Researcher: Which surface of the target does this binder cover? The target is a DP-EP family protein from Alteromonadaceae, possibly one domain of it, and the binder is an antibody Fv.
Target sequence: MTTTPPNYNYDVTVDANGAFTITPIDGAPDSPITVSVPNTTITYTLTDNTASNMVFVSPEISDDPNGDLTWQVTNNGKSIVITDSDASKEDHICVKLVAAFVSPDPQIKNDPL
Starting HC and LC variable domains: VH: QVQLQQSDAELVKPGASVKISCKASGYTFTGSVTHWVKQKPEQGLEWIGYIFHDDGDSKYNEKFKGKATLTADKSSSTAYMQLNSLTSEDSAVYFCKMIPFLYWGQGTTLTVSS VL: DIVMTQSQKFMSTSLGNRVSVTCKASQNIFENVAWFQQKPGQSPKTLIYSNSLRDSGVPDRFTGSGSGTDFTLTINNVQSEDLAEYFCQQELRSPKTFGGGTKLEIK

This is the structural model for those sequences.
Amino acid sequence: MTTTPPNYNYDVTVDANGAFTITPIDGAPDSPITVSVPNTTITYTLTDNTASNMVFVSPEISDDPNGDLTWQVTNNGKSIVITDSDASKEDHICVKLVAAFVSPDPQIKNDPL
Amino acid sequence: QVQLQQSDAELVKPGASVKISCKASGYTFTGSVTHWVKQKPEQGLEWIGYIFHDDGDSKYNEKFKGKATLTADKSSSTAYMQLNSLTSEDSAVYFCKMIPFLYWGQGTTLTVSS
Amino acid sequence: DIVMTQSQKFMSTSLGNRVSVTCKASQNIFENVAWFQQKPGQSPKTLIYSNSLRDSGVPDRFTGSGSGTDFTLTINNVQSEDLAEYFCQQELRSPKTFGGGTKLEIK
């Protein structure tokens, strides 16, 4: 069904203690996200309330034994797009987001600026 | 200001257990994820597993299930790896990588010798 | 498990040259590759994550490219400090496997 897969968008704030707050945008579904349309995309974007030197890195994907979920970091690290390429049945998206500091500190390479 | 420090080198006998630590100092960061990696001399790198500090969610390379146990203390930003039933095949340098930091710990050398 | 293969174990080059370190995945990993540099006696250092994102402080002469199963770390204008071993790692699925490494020698 449908000629155009859904796009779900979320804002993500990571506070100074590393706690994530994920906010649906434009009526995107609450977690857990259920996907039944192939090539559905889910985009997470870091908000301006997140440290400016923080970027998304490899998320952890659970319960995807068939390899239906892929991810790509975009927007200079500020966004991550999850694609469900083969939702032949209802898929529950089980992705844990991970973010890291891009550190300019030559001593430690982890000092947020 | 943040430093990622692993525990000191260990020399142990076969059959023993060892617990290696990896600590981020200068921050308390409850949302950390630690990956552990093994490197034998003159060999490549093997991924052991990860642990999320906040809830203990972890995953292991099947090769290391039963050998390695990962734990973490989110209040101190410290991750631990216990290695059990040591043999000479466990002699290696063990590295941690603690996200949100994109660098590796200095490594902990484990030597298993009778 | 996804097998990552670095077919060249050794490479030798001269200062100022361009070298390409290659890595093949046993199955499609899209762009989910990271590259690390390890100098003798040191911990690995992250160069590239997610195929194209350079870690802070890494010179822009290091670039990652490729997709699917074939990936390349390109080092332009090779400097003496680039003497190291280079590893790829797939980040798509656990276990997060590494390539066997490529040692770069500078003449």
């Amino acid at each position: 069904m449908t000629t155009t897969p859904p796009n779900y968008n979320y804002d993500v704030t990571v506070d100074a203690n590393g706690a994530f707050t994920i906010t649906p945008i434009d009526g995107a579904p609450d977690s857990p996200i259920t996907v039944s349309v192939p090539n559905t995309t889910i985009t997470y974007t870091l908000t301006d309330n997140t440290a400016s030197n923080m970027v998304f890195v490899s998320p952890e994907i659970s319960d995807d034994p068939n390899g239906d979920l892929t991810w790509q970091v975009t927007n200079n690290g500020k966004s991550i797009v999850i694609t469900d390429s083969d939702a032949s049945k209802e898929d529950h998206i089980c992705v844990k987001l991970v973010a890291a500091f891009v550190s300019p500190d030559p001593q430690i390479k982890n000092d947020p600026l | 200001q943040v430093q990622l420090q692993q525990s000191d080198a260990e020399l142990v006998k076969p059959g023993a257990s060892v617990k290696i630590s990896c600590k981020a100092s200068g921050y308390t960061f409850t949302g950390s994820v630690t990956h552990w990696v093994k490197q034998k001399p003159e060999q490549g790198l093997e991924w052991i597993g990860y642990i999320f500090h906040d809830d203990g969610d972890s995953k292991y390379n099947e090769k290391f299930k039963g050998k390695a146990t990962l734990t973490a203390d989110k209040s101190s930003s410290t991750a631990y790896m216990q290695l059990n039933s040591l043999t000479s095949e466990d002699s290696a340098v063990y590295f941690c990588k603690m996200i949100p930091f994109l660098y590796w710990g200095q490594g902990t050398t484990l030597t298993v010798s009778s | 498990d996804i097998v990552m293969t670095q077919s060249q174990k050794f490479m030798s080059t001269s200062l100022g040259n361009r070298v390409s370190v290659t890595c093949k995945a046993s199955q499609n990993i899209f762009e989910n590759v990271a590259w690390f540099q390890q100098k003798p006696g040191q911990s690995p250092k992250t160069l590239i994550y997610s195929n194209s994102l350079r870690d802070s402080g890494v010179p822009d002469r290091f670039t990652g490219s490729g997709s699917g199963t074939d990936f390349t770390l390109t080092i332009n204008n090779v400097q003496s400090e680039d003497l190291a071993e280079y590893f790829c790692q797939q980040e798509l699925r656990s276990p997060k496997t590494f390539g066997g490494g490529t040692k770069l020698e500078i003449k």

Modeller: It covers a face built mostly of β-strands, plus the loops beside them. Numbering is sequential along each chain, not an antibody scheme. HC sits over the target's Asn17, Gly18, Glu60, Lys96, Val98, Ala100 and Phe101. LC covers its Val55, Ser58, Asp64, Thr70, Trp71, Gln72, Val73 and the Val102–Ser103 loop. So the surface is greasy in the middle, with charges at Glu60, Asp64 and Lys96. Both the structures and the binding outcomes are computed, and however plausible they look, none has been measured.

Researcher: Start with CDR-H2. Can I order HC Phe52→Asp without worrying about losing binding?

Modeller: No, binding likely drops, and by a lot. In the parent, Phe52 rests against the target's Glu60, Lys96 and Val98. With Asp there, the model no longer settles on a placement for the complex. The likely reason is that a small acid gives up the nonpolar contact and brings negative charge near Glu60. The parent stays as it was.

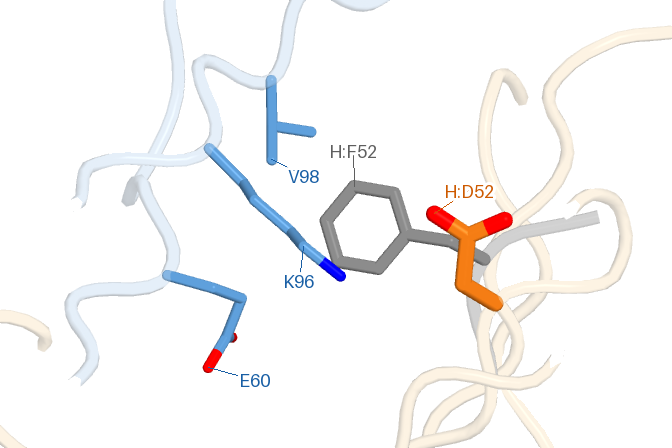
HC Phe52→Asp, with the old side chain in gray, the new one in orange and the target's Glu60, Lys96 and Val98 in blue. These views use one predicted model apiece and draw its polar contacts as dashes; only those that persist from model to model count as bonds in the text.

Researcher: Does HC Ile99→Val, in CDR-H3, improve binding to the target?

Modeller: No, it's predicted to be roughly neutral. Ile99 touches the target's Val57, Val98 and Ala100; Val keeps the last two and loses Val57. Elsewhere, LC Asn32 gains a hydrogen bond to the backbone of Trp71, while LC Lys96 loses its salt bridge with Glu60. Val is also nonpolar and only slightly smaller, which probably explains the small effect. The parent is unchanged.

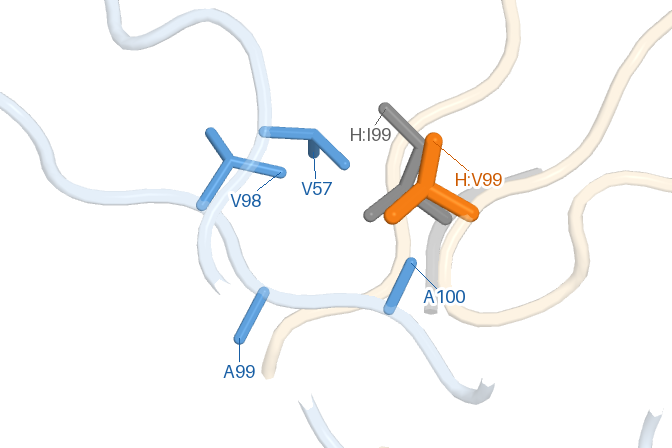
HC Ile99→Val beside the target's Val57, Val98, Ala99 and Ala100.

Researcher: Is HC Tyr27→Asp, in CDR-H1, an upgrade?

Modeller: No, a downgrade, and a large one by prediction. The parent's Tyr27 lies against Pro112 near the target's C-terminus. The Asp variant gives no dependable bound structure, so there are no new contacts to read. Presumably a short, charged side chain can't replace an aromatic ring against proline. The mutation is dropped.

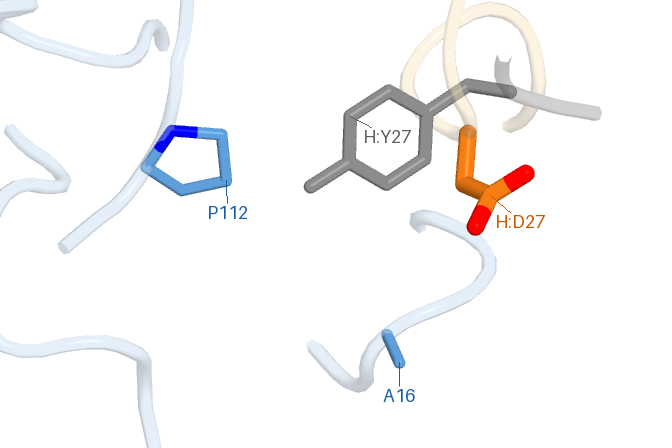
HC Tyr27→Asp, the variant laid onto the earlier design's pose, with the target's Ala16 and Pro112.

Researcher: I'd be much obliged if you could tell me whether LC Glu91→Thr, in CDR-L3, improves the affinity of this binder for the target.

Modeller: No, the predicted affinity drops steeply. Glu91 hydrogen-bonds to the target's Ser58 and also lies against Trp71. With Thr, the modelled complex loses its defined arrangement. Thr can still hydrogen-bond, but it is shorter and uncharged, so it may not reach both partners. The parent keeps Glu91.

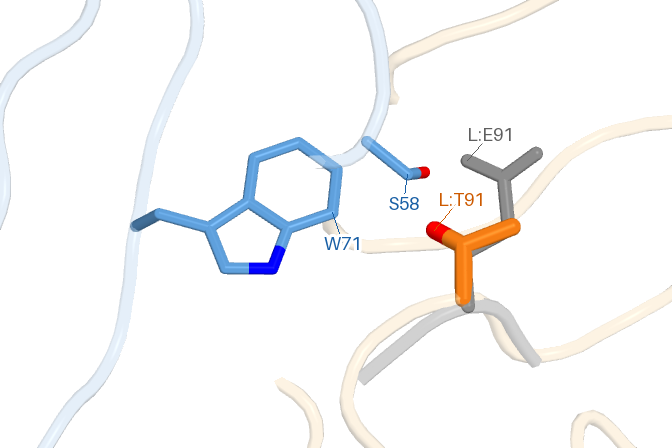
LC Glu91→Thr, the variant laid onto the earlier design's pose, with the target's Ser58 and Trp71.

Researcher: Can I order HC Leu102→Arg, in CDR-H3, without worrying about losing binding?

Modeller: No, a large loss of binding is expected. Leu102 makes a nonpolar contact with the target's Ala100, and the Arg variant yields no trustworthy docked structure. The neighbourhood includes Val55, Val57 and Phe101, so a long, positively charged side chain is probably poorly accommodated. Leu102 stays in the parent.

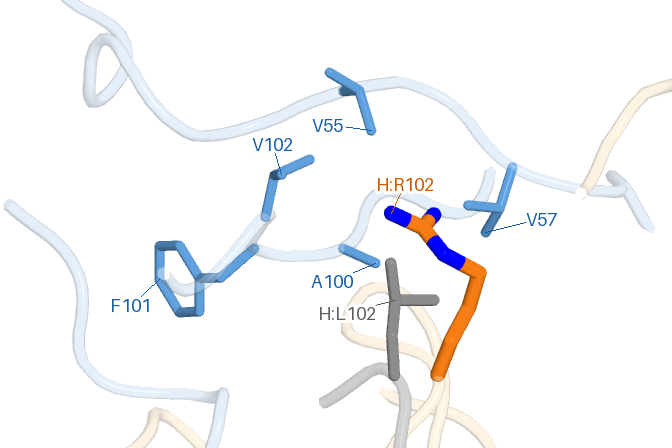
HC Leu102→Arg, the variant laid onto the earlier design's pose, with the target's Val55, Val57, Ala100, Phe101 and Val102.

Researcher: Does LC Leu92→Met, in CDR-L3, improve binding to the target?

Modeller: Yes, by prediction, so Met92 enters the parent. Its own contacts say little about why. Leu92 only grazes the target's Leu69, Thr70 and Trp71, and Met only grazes Thr70 and Trp71. Nearby, LC Asn32 gains a hydrogen bond to the backbone of Trp71, while HC Pro100 loses its contact with Ala100. The gain isn't clearly explained.

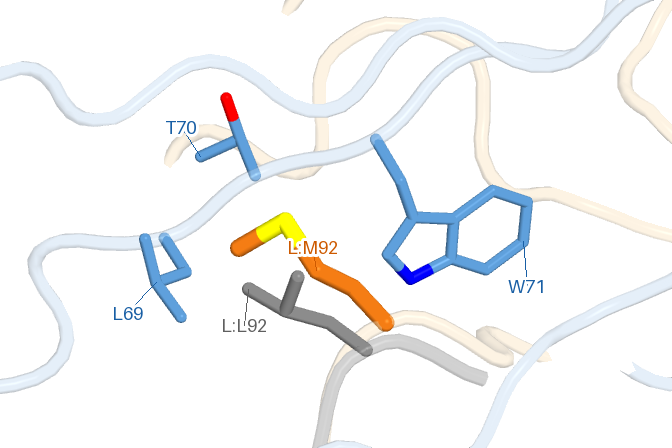
LC Leu92→Met near the target's Leu69, Thr70 and Trp71.

Researcher: With Met92 in place, is LC Tyr49→Phe, at a framework position, an upgrade?

Modeller: Yes, a predicted upgrade, and Phe49 joins the parent. Tyr49 touches the target's Val57; Phe touches both Val55 and Val57. Removing the polar hydroxyl probably suits this valine-rich patch. LC Ser56 also picks up Pro104, while HC Leu102 loses a contact with Val102.

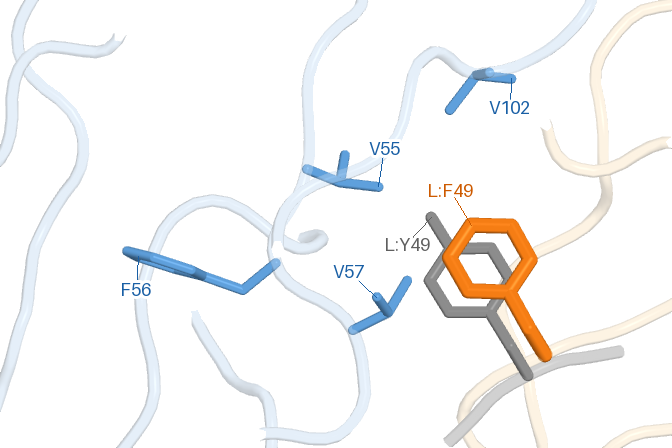
LC Tyr49→Phe against the target's Val55, Phe56, Val57 and Val102.

Researcher: Back to CDR-H2. I'd be much obliged if you could tell me whether HC Phe52→Trp improves the affinity of this binder for the target.

Modeller: No, affinity is predicted to drop, though less severely than with Asp. Trp still meets the target's Lys96 and Val98 but loses Glu60, and LC Ser56 loses Pro104. Trp is aromatic too, so its extra bulk may be what fits poorly. Phe52 remains in the parent.

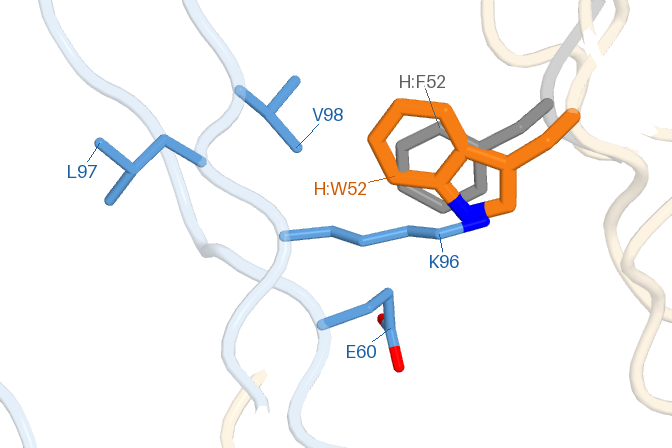
HC Phe52→Trp beside the target's Glu60, Lys96, Leu97 and Val98.

Researcher: Can I order LC Phe30→Leu, in CDR-L1, without worrying about losing binding?

Modeller: Yes, binding should in fact improve, and Leu30 is carried forward. Phe30 sits on the target's Thr70, whereas Leu30 moves to Gln72. Next door, the backbone of LC Glu31 gains a hydrogen bond to Gln72. Perhaps the smaller side chain lets the loop sit better there, but the contacts only hint at that.

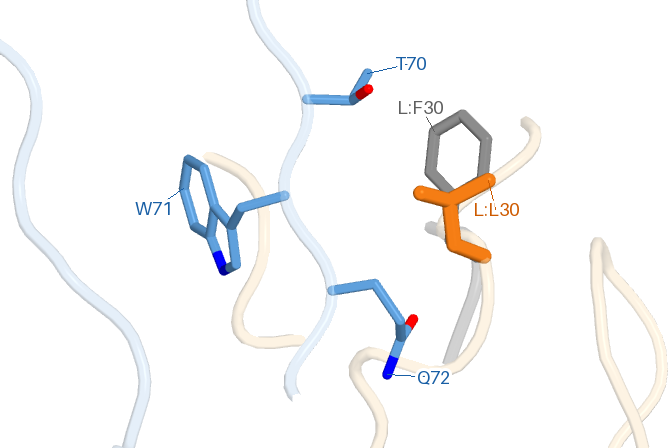
LC Phe30→Leu with the target's Thr70, Trp71 and Gln72.

Researcher: Does LC Glu31→Gln, the next residue along, improve binding to the target?

Modeller: No, it's roughly neutral in the predictions. Glu31 touches the target's Gln72 and hydrogen-bonds to it through its backbone. Gln keeps the touch but loses that bond. LC Ser56 gains a backbone hydrogen bond with Val102, and LC Ser50 loses Val73. Since Gln72 is uncharged, the negative charge at position 31 probably matters little. The parent keeps Glu31.

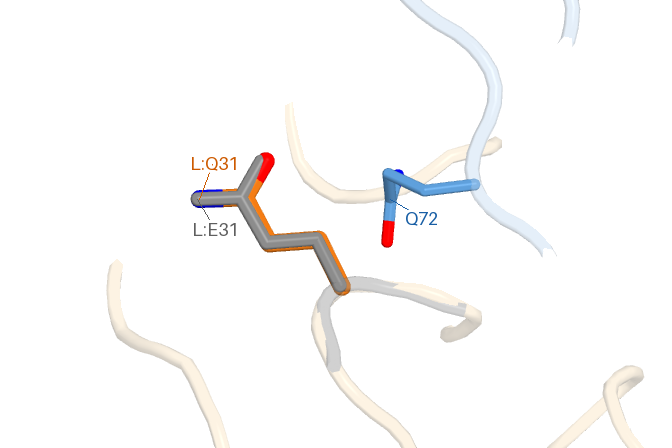
LC Glu31→Gln beside the target's Gln72.

Researcher: Is LC Ser56→Asn, in CDR-L2, an upgrade?

Modeller: No, more of a sidegrade, as far as the model can tell. Ser56 touches the target's Val102, Ser103 and Pro104, and shares a backbone-to-backbone hydrogen bond with Ser103. Asn loses that bond and Val102 but keeps the other two contacts. Another small polar side chain seems tolerable here. Ser56 stays.

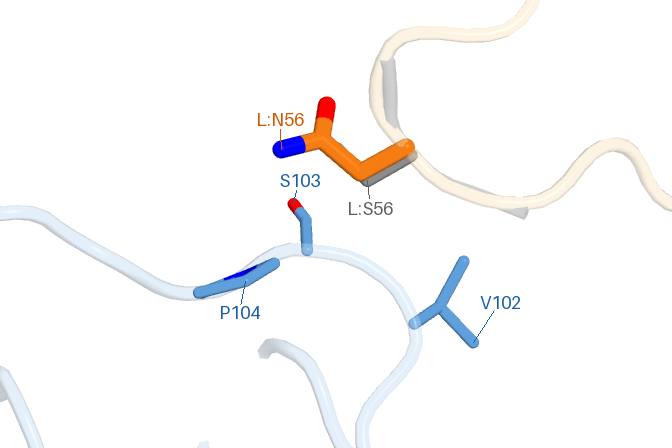
LC Ser56→Asn with the target's Val102, Ser103 and Pro104.

Researcher: I'd be much obliged if you could tell me whether HC Pro100→Ser, in CDR-H3, improves the affinity of this binder for the target.

Modeller: No, the predicted affinity drops. Both residues keep the backbone-to-backbone hydrogen bond with the target's Phe101, but Ser loses Pro100's contact with the Phe101 side of the surface. Ser is smaller and more polar, so it likely offers less to an aromatic neighbour. HC Thr30 also loses Gly18. The parent retains Pro100.

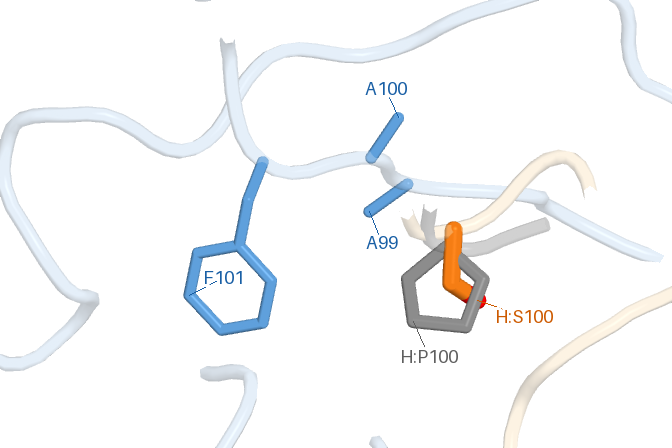
HC Pro100→Ser near the target's Ala99, Ala100 and Phe101.

Researcher: Can I order HC Tyr50→Gln, in CDR-H2, without worrying about losing binding?

Modeller: Yes, binding should hold steady. Tyr50 lies against the target's Glu60, and Gln hydrogen-bonds to it instead. HC Lys59 gains a salt bridge with Glu60 just as LC Lys96 loses its own, and HC Tyr27 and Ile99 each lose a contact. One polar interaction plausibly makes up for the lost ring. With no gain, the parent keeps Tyr50.

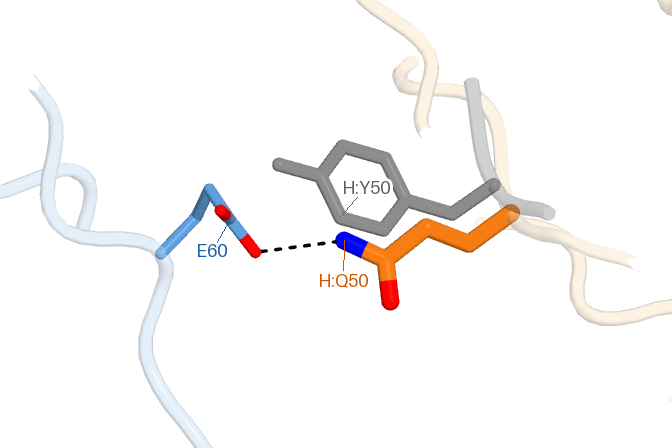
HC Tyr50→Gln beside the target's Glu60.

Researcher: Does HC Thr30→Ser, in CDR-H1, improve binding to the target?

Modeller: No, it's predicted to be roughly neutral. Thr30 bonds to the backbone of the target's Asn17 through both its backbone and its side chain, and touches Gly18. Ser keeps both bonds, and its side chain also bonds to the backbones of Gly18 and Ala19. Both residues carry a hydroxyl, which likely explains the similarity. Thr30 stays.

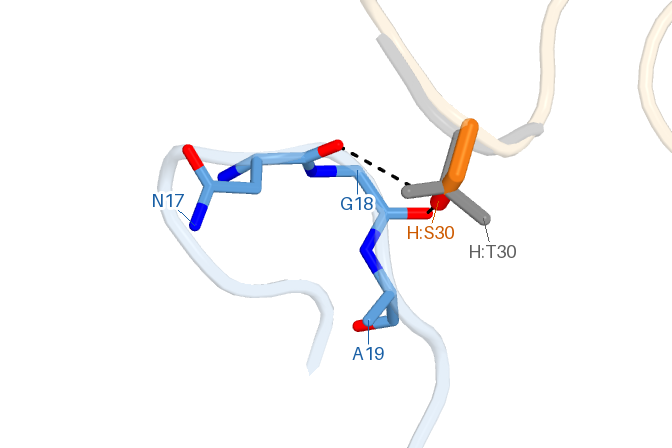
HC Thr30→Ser with the target's Asn17, Gly18 and Ala19.

Researcher: Is HC Phe52→Leu an upgrade?

Modeller: No, a downgrade by prediction. Leu touches only the target's Lys96, losing Phe52's contacts with Glu60 and Val98, and LC Ser50 loses Val73. Leu is nonpolar but smaller and lacks the ring, so it probably covers less of this spot. Phe52 stays in the parent.

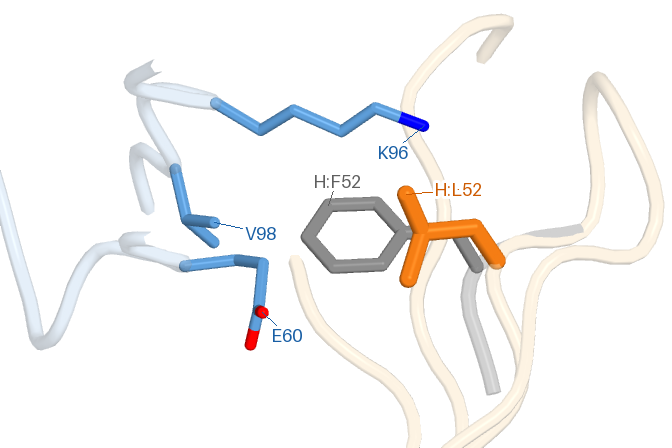
HC Phe52→Leu against the target's Glu60, Lys96 and Val98.

Researcher: I'd be much obliged if you could tell me whether LC Ser56→Trp improves the affinity of this binder for the target.

Modeller: No, affinity is expected to drop. Trp still touches the target's Val102, Ser103 and Pro104 but loses the backbone bond with Ser103. Asn loses that bond too and is predicted neutral, so the bond alone doesn't explain the drop; Trp's bulk is the likelier problem. Ser56 is kept.

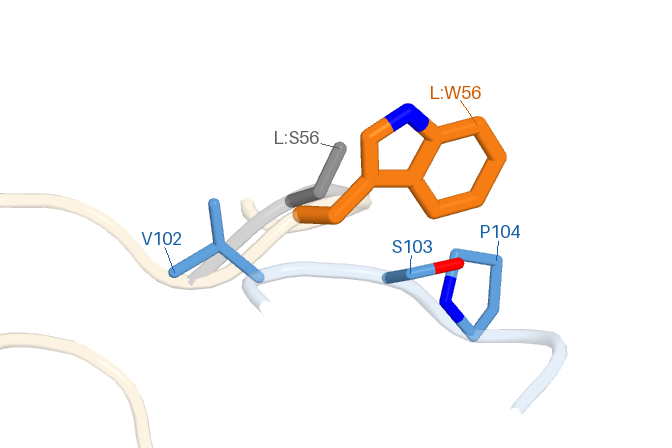
LC Ser56→Trp with the target's Val102, Ser103 and Pro104.

Researcher: Can I order HC Asp57→Asn, in CDR-H2, without worrying about losing binding?

Modeller: Yes, binding should hold steady. Asp57 forms a salt bridge with the target's Lys96, while uncharged Asn only skims Lys96 and Glu60. HC Asp54 forms a salt bridge with Lys96 in the variant, which may compensate. LC Lys96 swaps its salt bridge with Glu60 for a hydrogen bond to Ser58. The parent keeps Asp57.

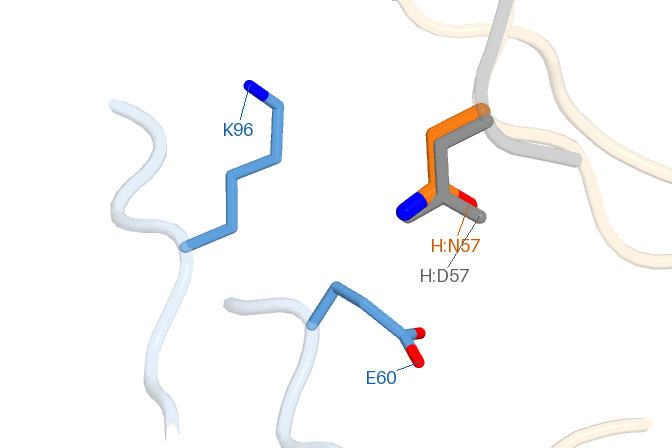
HC Asp57→Asn near the target's Glu60 and Lys96.

Researcher: Which design comes out best overall?

Modeller: The parent carrying LC Leu92→Met/Tyr49→Phe/Phe30→Leu, predicted to bind far better than the start. In its modelled complex, Met92 touches the target's Thr70 and Trp71, Phe49 touches Val55, Val57 and Val102, and Leu30 touches Gln72.
Final HC and LC variable domains: VH: QVQLQQSDAELVKPGASVKISCKASGYTFTGSVTHWVKQKPEQGLEWIGYIFHDDGDSKYNEKFKGKATLTADKSSSTAYMQLNSLTSEDSAVYFCKMIPFLYWGQGTTLTVSS VL: DIVMTQSQKFMSTSLGNRVSVTCKASQNILENVAWFQQKPGQSPKTLIFSNSLRDSGVPDRFTGSGSGTDFTLTINNVQSEDLAEYFCQQEMRSPKTFGGGTKLEIK

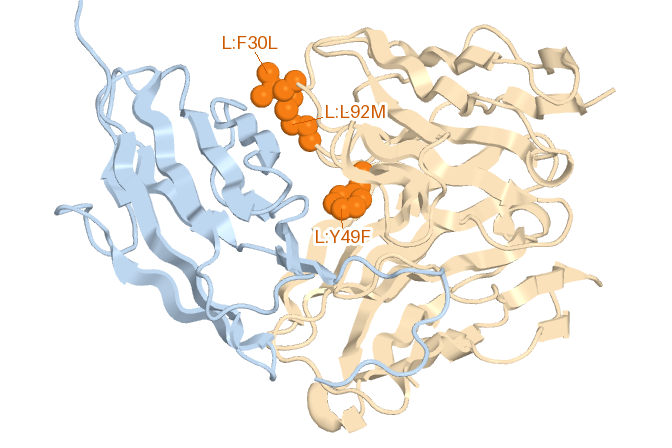
The whole final complex, with the target in pale blue, the binder in pale orange and the side chains that differ from the start as orange spheres.

Researcher: What does this target want from a binder?

Modeller: The predictions favor nonpolar side chains of the right size over its greasy centre. HC 52 is the most demanding position tested: Phe beats Trp and Leu, and Asp is far worse. HC 102 wants a nonpolar residue rather than Arg, HC 100 prefers Pro to Ser, and HC 99 accepts Ile or Val. At HC 27, keep the Tyr and avoid Asp.

On the LC side, Phe49 suits the valines, while Leu30 and Met92 are favored for less obvious reasons. Glu91 appears important near Ser58 and Trp71, at least compared with Thr. Position 56 should stay small and polar: Ser and Asn are equivalent, and Trp is worse.

Some positions are forgiving. HC 30 takes Thr or Ser, HC 50 takes Tyr or Gln, and LC 31 takes Glu or Gln. HC 57 takes Asp or Asn, perhaps because other acids nearby can still pair with the target's Lys96. The salt bridge from LC Arg93 to the target's Asp64 is worth keeping on charge grounds, though no mutation tests it. Above all, avoid putting a charge where a nonpolar side chain meets this surface: all three such swaps, at HC 27, 52 and 102, are predicted to be severe losses.